# Side-chain changes in a minibinder against 8-oxo-dGTP diphosphatase

The target is 8-oxo-dGTP diphosphatase from Terriglobia.

Target sequence: MKQVVAALLLKEDKILICQRTENQPHPLKWEFPGGKIEPHEEPVAALARELEEELGIRASIGRKVTTIQHNYGANNAVELHFYLVEEYQGELQNRIFRDIRWATRKELPAFDFLEADVAMVNDIASGRLELPVSR

Starting binder sequence: GWRRMARRVAEILGAVNYENSEELLYRARIALRDLARAYPNDPGARDAVRDLRRLFYDLKYYYDALNGDPGY

Backbone model:
């Protein structure tokens, strides 16, 4: 099963969301920034690396918020580990996405998210999954 | 300098094919990271890193799809 890390990157009452490009799998879908864990790599280190590569920031990785398993069929499954990120150094840059946005929790369901993320997005928006307000 | 490092990244990416994509994309990512860290403030190096990063991800997405990877 593929192991993926992703960030719930918070700024005040908003969360950073990212749109895939036209040439990615699931084109134009929205997601949270992150990626696959590499061989010998710890999950927290993997997420820090991915945030630097994709967004140019040096993030302080917080606690794990939730873990999601999603099955695309034909033994093609992924396990997603979501971490809270409330603080980072550096200037936020869009290095690889079609678009990035700061969205409120209530706004999230209006975005066309990856299928794997939809249930969590709805839980965040309803308050069923609670997140802190970051500075 | 940075031109030699950028040429090496481009050479690795140019050699990617179906049989070696996992290994060579990993090596290219490491080489690209090393280039970015070695010359973080050189305007030419920054332009090269931006362009090579785009090429790297285009290749990564293409071969991920060929290997049946849903892409997260």
């Amino acid at each position: 099963m593929k192991q993926v890390v992703a960030a719930l990157l918070l700024k005040e009452d908003k969360i950073l969301i990212c749109q895939r490009t036209e040439n990615q799998p699931h084109p134009l879908k929205w997601e949270f920034p992150g990626g696959k864990i590499e061989p010998h790599e710890e999950p927290v280190a993997a997420l820090a690396r991915e945030l630097e590569e994709e967004l140019g920031i040096r993030a302080s990785i917080g606690r794990k918020v939730t873990t999601i398993q999603h099955n695309y069929g034909a033994n093609n499954a992924v396990e997603l580990h979501f971490y809270l990120v409330e603080e980072y150094q550096g200037e936020l840059q869009n290095r690889i996405f079609r678009d990035i946005r700061w969205a409120t929790r209530k706004e999230l369901p209006a975005f066309d998210f990856l299928e794997a993320d939809v249930a969590m997005v709805n839980d965040i928006a309803s308050g069923r999954l609670e997140l802190p307000v970051s500075r | 300098g940075w031109r030699r490092m950028a040429r090496r990244v481009a050479e690795i990416l140019g050699a990617v094919n179906y049989e070696n994509s996992e290994e060579l994309l990993y090596r290219a990512r490491i080489a690209l990271r090393d280039l970015a860290r070695a010359y973080p403030n050189d305007p030419g190096a920054r332009d090269a890193v931006r362009d090579l990063r785009r090429l790297f991800y285009d290749l990564k997405y293409y071969y991920d799809a060929l290997n049946g990877d849903p892409g997260y």

Every structure and outcome described here is a computed prediction rather than a measurement.

## Step 1: A65V

Ala65, in the binder's third helix, makes no steady contact with the target. Within the binder, the A65V change is predicted to increase affinity for the target greatly. Val65 packs against the target's Pro25, as does the binder's Asp64, while the binder's Tyr61 loses that contact. The larger nonpolar side chain probably reaches a proline ring that alanine cannot. This design becomes the parent, the best so far and the basis for further changes.

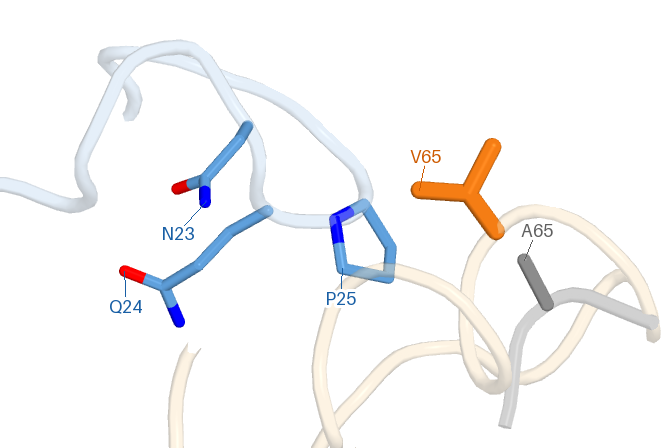
A65V is shown near the target's Asn23, Gln24 and Pro25, with the old side chain in gray, the new one in orange and target residues in blue. Only one of the repeated predictions is pictured each time, with dashes for its possible hydrogen bonds; the text counts only contacts that most of the models share.

## Step 2: R53F

The binder's Arg53, also in helix 3, lies against the target's Arg95, bringing two positive charges together. Compared with the parent, R53F is computed to bind better. The pose shifts, and Phe53 rests on the target's Glu53. The binder's Val49 and Arg50 now pack against Arg95, and its Arg46 forms a salt bridge with the target's Glu91. Relief of charge repulsion plausibly allows this arrangement, and the change is carried forward.

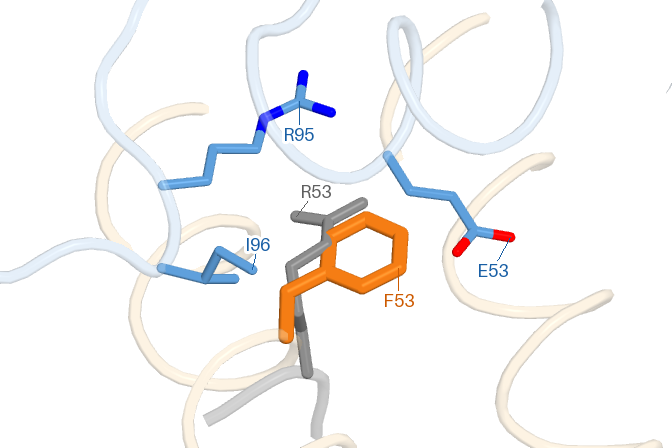
R53F is shown with the target's Glu53, Arg95 and Ile96.

## Step 3: R29H

Arg29, in the binder's second helix, forms salt bridges with the target's Glu38 and Glu53, despite the nearby positive charge of the target's Arg49. In the model, R29H renders the binder far less sticky toward the target. His29 touches Glu53 and hydrogen-bonds to it, but both salt bridges disappear. A shorter, mostly neutral side chain seems unable to engage both carboxylates, even though the binder's Arg33 now pairs with Glu53. The parent stands.

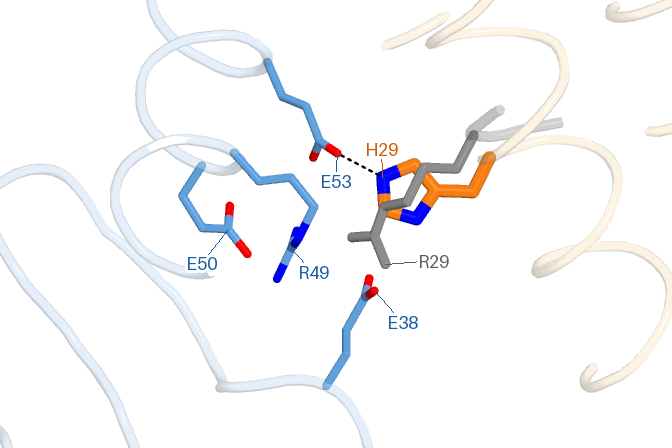
R29H is shown with the target's Glu38, Arg49, Glu50 and Glu53.

## Step 4: R29N

The same binder arginine, which links the target's Glu38 and Glu53, is replaced by asparagine. The N-for-R substitution is expected to decrease affinity sharply. Asn29 retains only a hydrogen bond to Glu53. As with histidine, polarity appears to be a poor substitute for length and positive charge, and Arg29 stays.

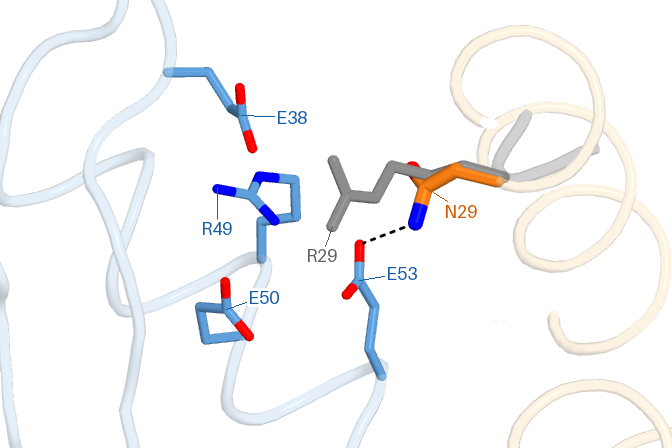
R29N is shown with the target's Glu38, Arg49, Glu50 and Glu53.

## Step 5: R37G

Farther along helix 2, the binder's Arg37 forms a salt bridge with the target's Glu52. Against the parent, R37G is predicted to bind worse. Gly37 has no steady contact, and the binder's Arg33 takes up the pairing with Glu52. That replacement apparently falls short of what Arg37 provides, and glycine may also loosen the helix. The change is dropped.

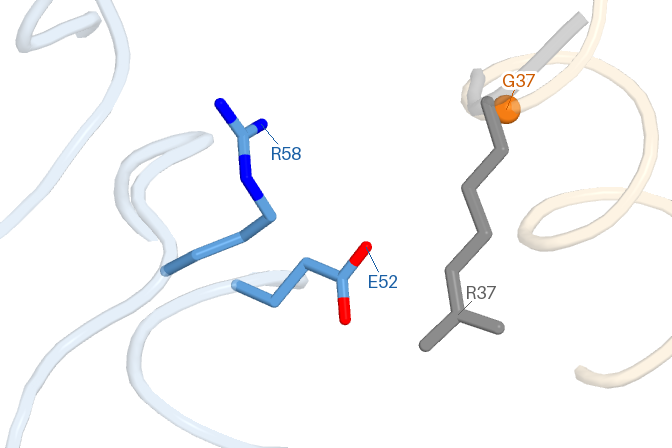
R37G is shown with the target's Glu52 and Arg58.

## Step 6: A36D

Ala36, in the binder's helix 2, only grazes the target's Arg95. As modelled, A36D makes the binder adhere much less well. Asp36 gains a salt bridge with Arg95 but sits close to the target's negative Glu52, and the binder's Val49 loses its packing on Arg95. Repulsion and disturbed packing may together outweigh the new ion pair, so alanine is retained.

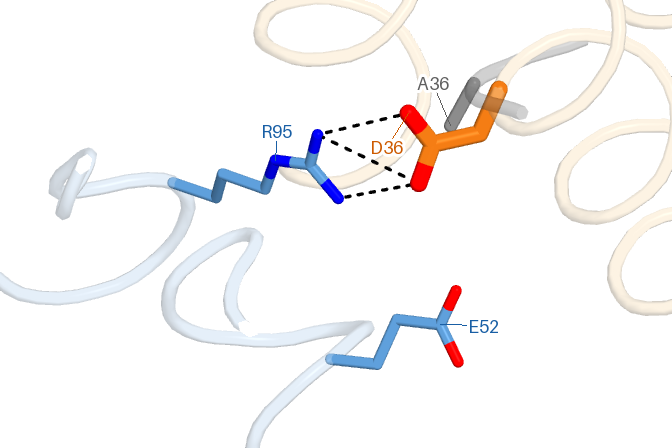
A36D is shown with the target's Glu52 and Arg95.

## Step 7: A36P

The binder's Ala36, at the edge of contact with the target's Arg95, is next exchanged for proline. This change is predicted to lower affinity substantially. Pro36 does pack against Arg95, but the binder's Arg54 no longer rests on the target's Ile96. Proline lacks the backbone NH that a helix uses for hydrogen bonding, and aspartate also favors helices less than alanine does, so the position may need a small helix former. The parent is unchanged.

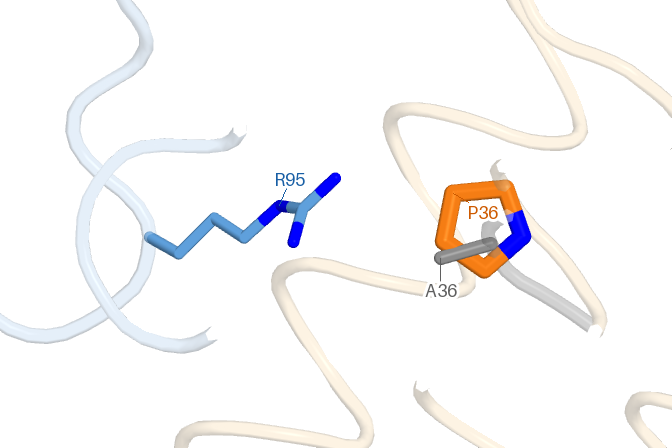
A36P is shown with the target's Arg95.

## Step 8: Y57L

Tyr57, in the binder's helix 3, packs against the target's Ile96 and hydrogen-bonds to its Glu50 and Glu53. Relative to the parent, Y57L is computed to bind far worse. Leu57 preserves the Ile96 contact but has no hydroxyl to offer the glutamates, and the binder's Asp64 loses its salt bridge with the target's Lys36. The site seems to need both the nonpolar ring and the polar tip of tyrosine, which is kept.

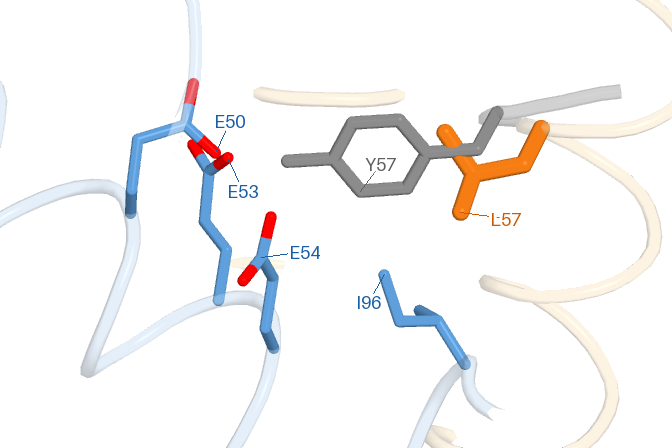
Y57L is shown with the target's Glu50, Glu53, Glu54 and Ile96.

## Step 9: P70L

In the binder's C-terminal loop, Pro70 rests on the target's Asn76 and makes a backbone hydrogen bond to its Lys2. In the prediction, P70L leaves the binder less sticky. Leu70 merely brushes the target's Lys2, Pro25, His26 and Asn76, and the binder's Gly71 loses its backbone hydrogen bond to Asn76. The rigid proline probably holds this tail in a useful shape, and it remains in place.

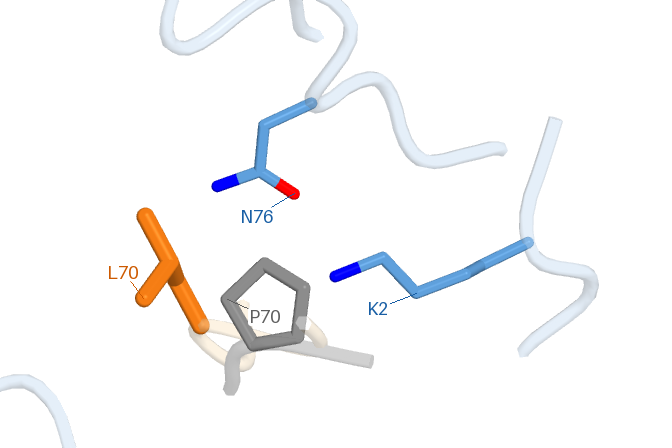
P70L is shown with the target's Lys2 and Asn76.

## Step 10: F53Q

The binder's Phe53, introduced in step 2, packs against the target's Glu53. Within the binder, the F53Q change is predicted to increase affinity. Gln53 contacts both Glu53 and the target's Ile96, while the binder's Tyr57 gains packing on the target's Glu54. Glutamine is neutral like phenylalanine, but its flexibility and polar end may better suit a surface that mixes charged and nonpolar groups. This design becomes the parent.

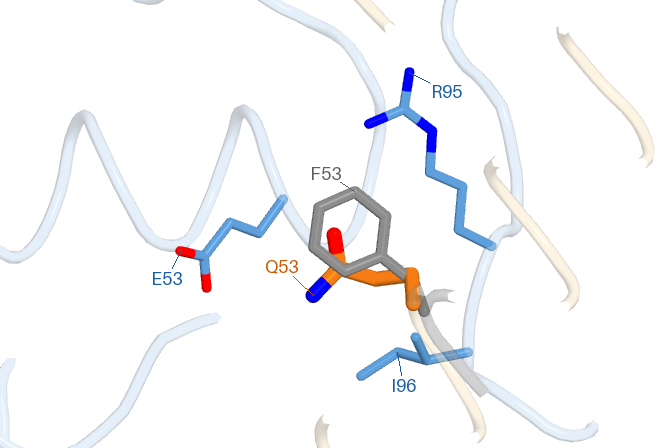
F53Q is shown with the target's Glu53, Arg95 and Ile96.

## Step 11: R54T

The binder's Arg54, in helix 3, lies on the target's Ile96 and hydrogen-bonds to the backbone of its Arg95 and Phe97. Set beside the parent, R54T is expected to bind far worse. Thr54 makes no lasting contact. It is presumably too short to reach this target loop, where arginine supplies both a packing surface and hydrogen-bond donors. The change is discarded.

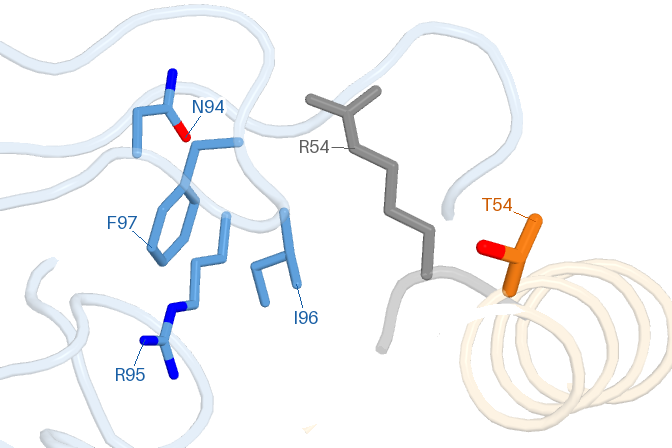
R54T is shown with the target's Asn94, Arg95, Ile96 and Phe97.

## Step 12: Y72R

The binder's last residue, Tyr72, packs against the target's Val4, Lys36 and Tyr72, with backbone hydrogen bonds to the target's His26 and Tyr72. In the model, Y72R greatly weakens the binder's hold. Arg72 forms salt bridges with the target's Glu31 and Asp117 and packs on its Val4, Leu80 and Leu114, but approaches its positive Arg20. The pose shifts, and the binder's Arg46 loses its salt bridge with the target's Glu91. The local gains probably cost too much elsewhere, and tyrosine stays.

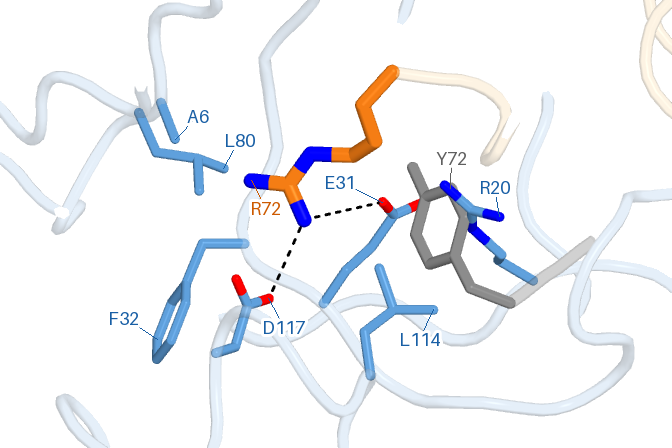
Y72R is shown with the old binder laid onto the new pose, near the target's Arg20, Glu31, Leu80, Leu114 and Asp117.

## Step 13: P70L

The binder's Pro70 still contacts the target's Lys2 and Asn76, and leucine is now placed there in the parent carrying Gln53. The change is predicted to decrease affinity. Leu70 packs on Asn76, but the backbone bond to Lys2 disappears, as does the one from the binder's Gly71 to Asn76. The binder's Tyr72 also moves toward the target's Leu80 and Leu114. This again suggests that proline organizes the tail, and the parent stands.

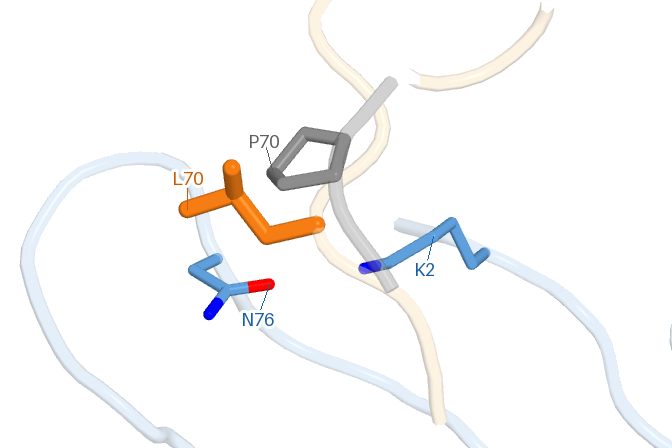
P70L is shown with the target's Lys2 and Asn76.

## Step 14: R37K

In the current parent, the binder's Arg37 pairs with the target's Glu52 and packs against the like-charged Arg58 beside it. Compared with that parent, R37K is computed to bind far worse. The variant has no reliable predicted pose, so its contacts cannot explain the result. Positive charge alone appears insufficient, and arginine's broad guanidinium group may matter, although it is unclear why lysine fares so poorly. Arg37 is retained.

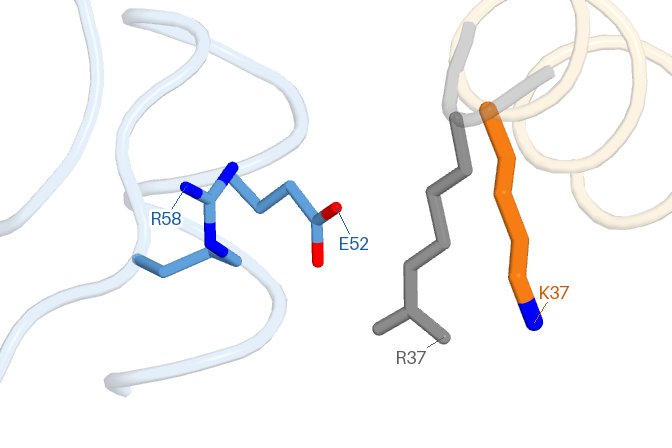
R37K is shown with the target's Glu52 and Arg58.

## Step 15: R33A

Arg33, in the binder's helix 2, has only a marginal contact with the target's Glu52. As modelled, R33A renders the binder much less sticky. Ala33 touches nothing steadily, and the binder's Arg46 loses its packing on the target's Gln93. The direct contacts do not account for so large an effect, though Arg33 may add general attraction to this acidic patch. The change is not kept.

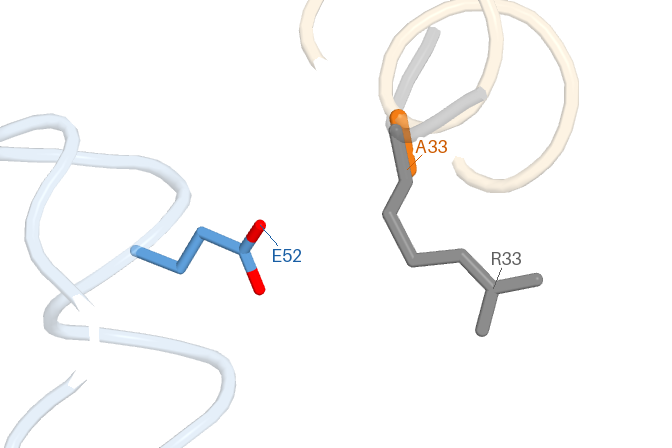
R33A is shown with the target's Glu52.

## Step 16: R29N

In the Gln53 parent, the binder's Arg29 bridges the target's Glu38 and Glu53 and also packs against its Arg49. Here the R29N change is predicted to reduce affinity greatly. The binder cannot be placed with confidence, so no new contacts can be described. Loss of the two salt bridges is the likely cause, in line with steps 3 and 4, and the parent is unchanged.

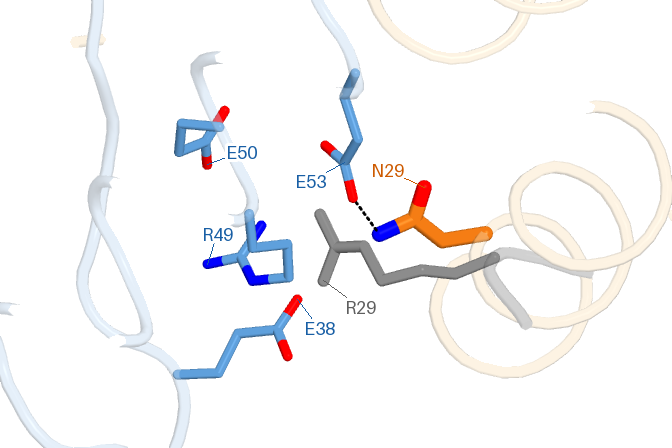
R29N is shown with the target's Glu38, Arg49, Glu50 and Glu53.

## Step 17: D69S

Asp69, in the binder's terminal loop, forms salt bridges with the target's Lys2 and Lys36. Against the parent, D69S is expected to bind far worse. Ser69 keeps just a hydrogen bond to Lys36, and the binder's Gly71 and Tyr72 lose backbone bonds to the target. A negative charge between the two lysines probably anchors the whole tail, so aspartate stays.

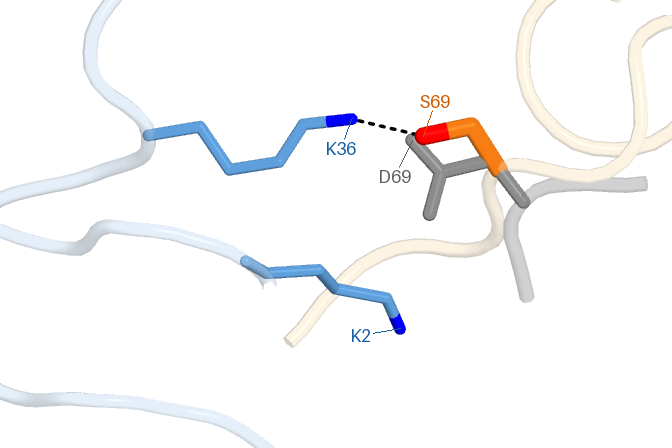
D69S is shown with the target's Lys2 and Lys36.

## Step 18: Q53K

The binder's Gln53 packs against the target's Glu53 and Ile96. In the prediction, Q53K makes the binder cling far less well. Lys53 loses both contacts and sits near the target's Arg95. The pose shifts, breaking the salt bridges from the binder's Arg37 and Arg46 to the target's Glu52 and Glu91. Both neutral residues tried here outperform a positive one, which points to repulsion from Arg95. Glutamine is retained.

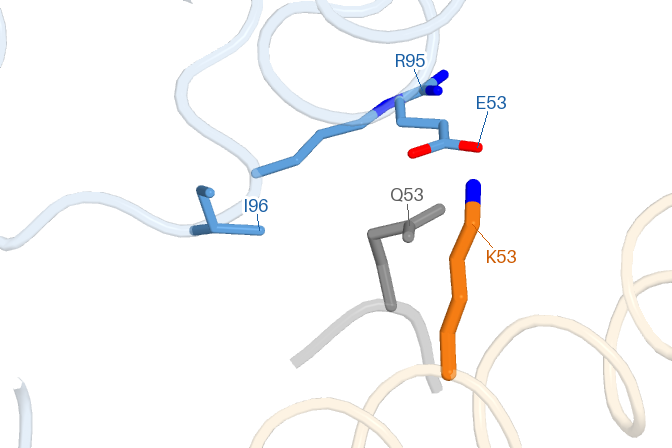
Q53K is shown with the target's Glu53, Arg95 and Ile96.

## Step 19: R33T

The binder's Arg33, which lightly touches the target's Glu52, is replaced by threonine. Within the binder, the R33T change is predicted to decrease affinity. Thr33 likewise only skims Glu52, and the distant binder residue Gly71 loses its backbone bond to the target's Asn76. The contacts offer little explanation, although threonine, like alanine, removes a positive charge near acidic residues. The change is dropped.

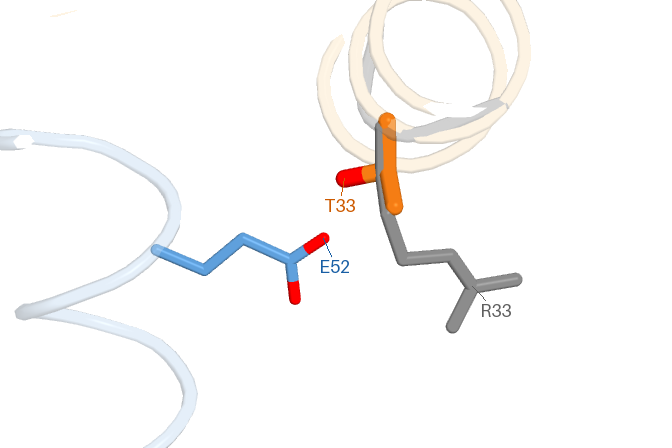
R33T is shown with the target's Glu52.

## The best design

The best design comes from step 10 and differs from the start by A65V/R53Q, the glutamine having arrived by way of phenylalanine. Its interface is modelled with confidence, and it is predicted to bind far better than the starting binder.

Final binder sequence: GWRRMARRVAEILGAVNYENSEELLYRARIALRDLARAYPNDPGARDAVRDLQRLFYDLKYYYDVLNGDPGY

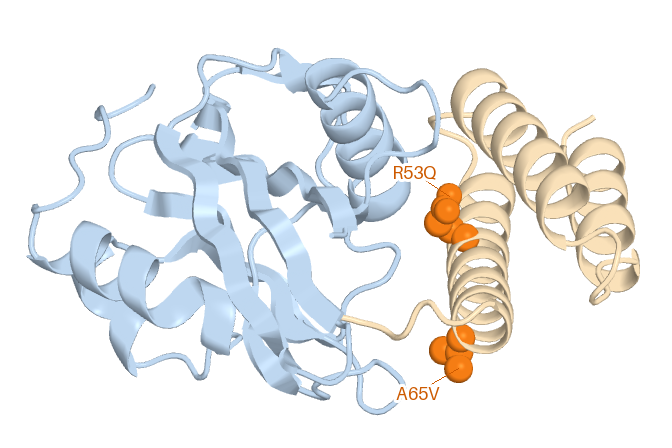
The whole final complex is shown with the target in pale blue, the binder in pale orange and the side chains that differ from the start as orange spheres.

## What this target wants from a binder

On the binder's helix 2, the predictions favor arginine at position 29, facing the target's Glu38 and Glu53, and at position 37, facing Glu52. Arg33 is also preferred, for less evident reasons, and position 36 does best as alanine.

On helix 3, they favor a neutral residue at binder position 53, with glutamine the best of those tried. Arg54 reaches the backbone around the target's Ile96, while Tyr57 combines packing on that isoleucine with hydrogen bonds to the target's Glu50 and Glu53. Valine is favored over alanine at position 65, although its contact with the target's Pro25 is not a steady feature of the final model. The binder's Arg46, Lys60 and Asp64 add salt bridges whose importance is untested.

In the binder's tail, the predictions favor an acidic residue at 69 between the target's Lys2 and Lys36, proline at 70 and tyrosine at 72. They disfavor positive charge at 53 or 72, aspartate or proline at 36, and shorter replacements for the helix arginines at 29, 33, 37 and 54, including lysine at 37. A new salt bridge is not expected to help when it also brings like charges together or displaces established contacts.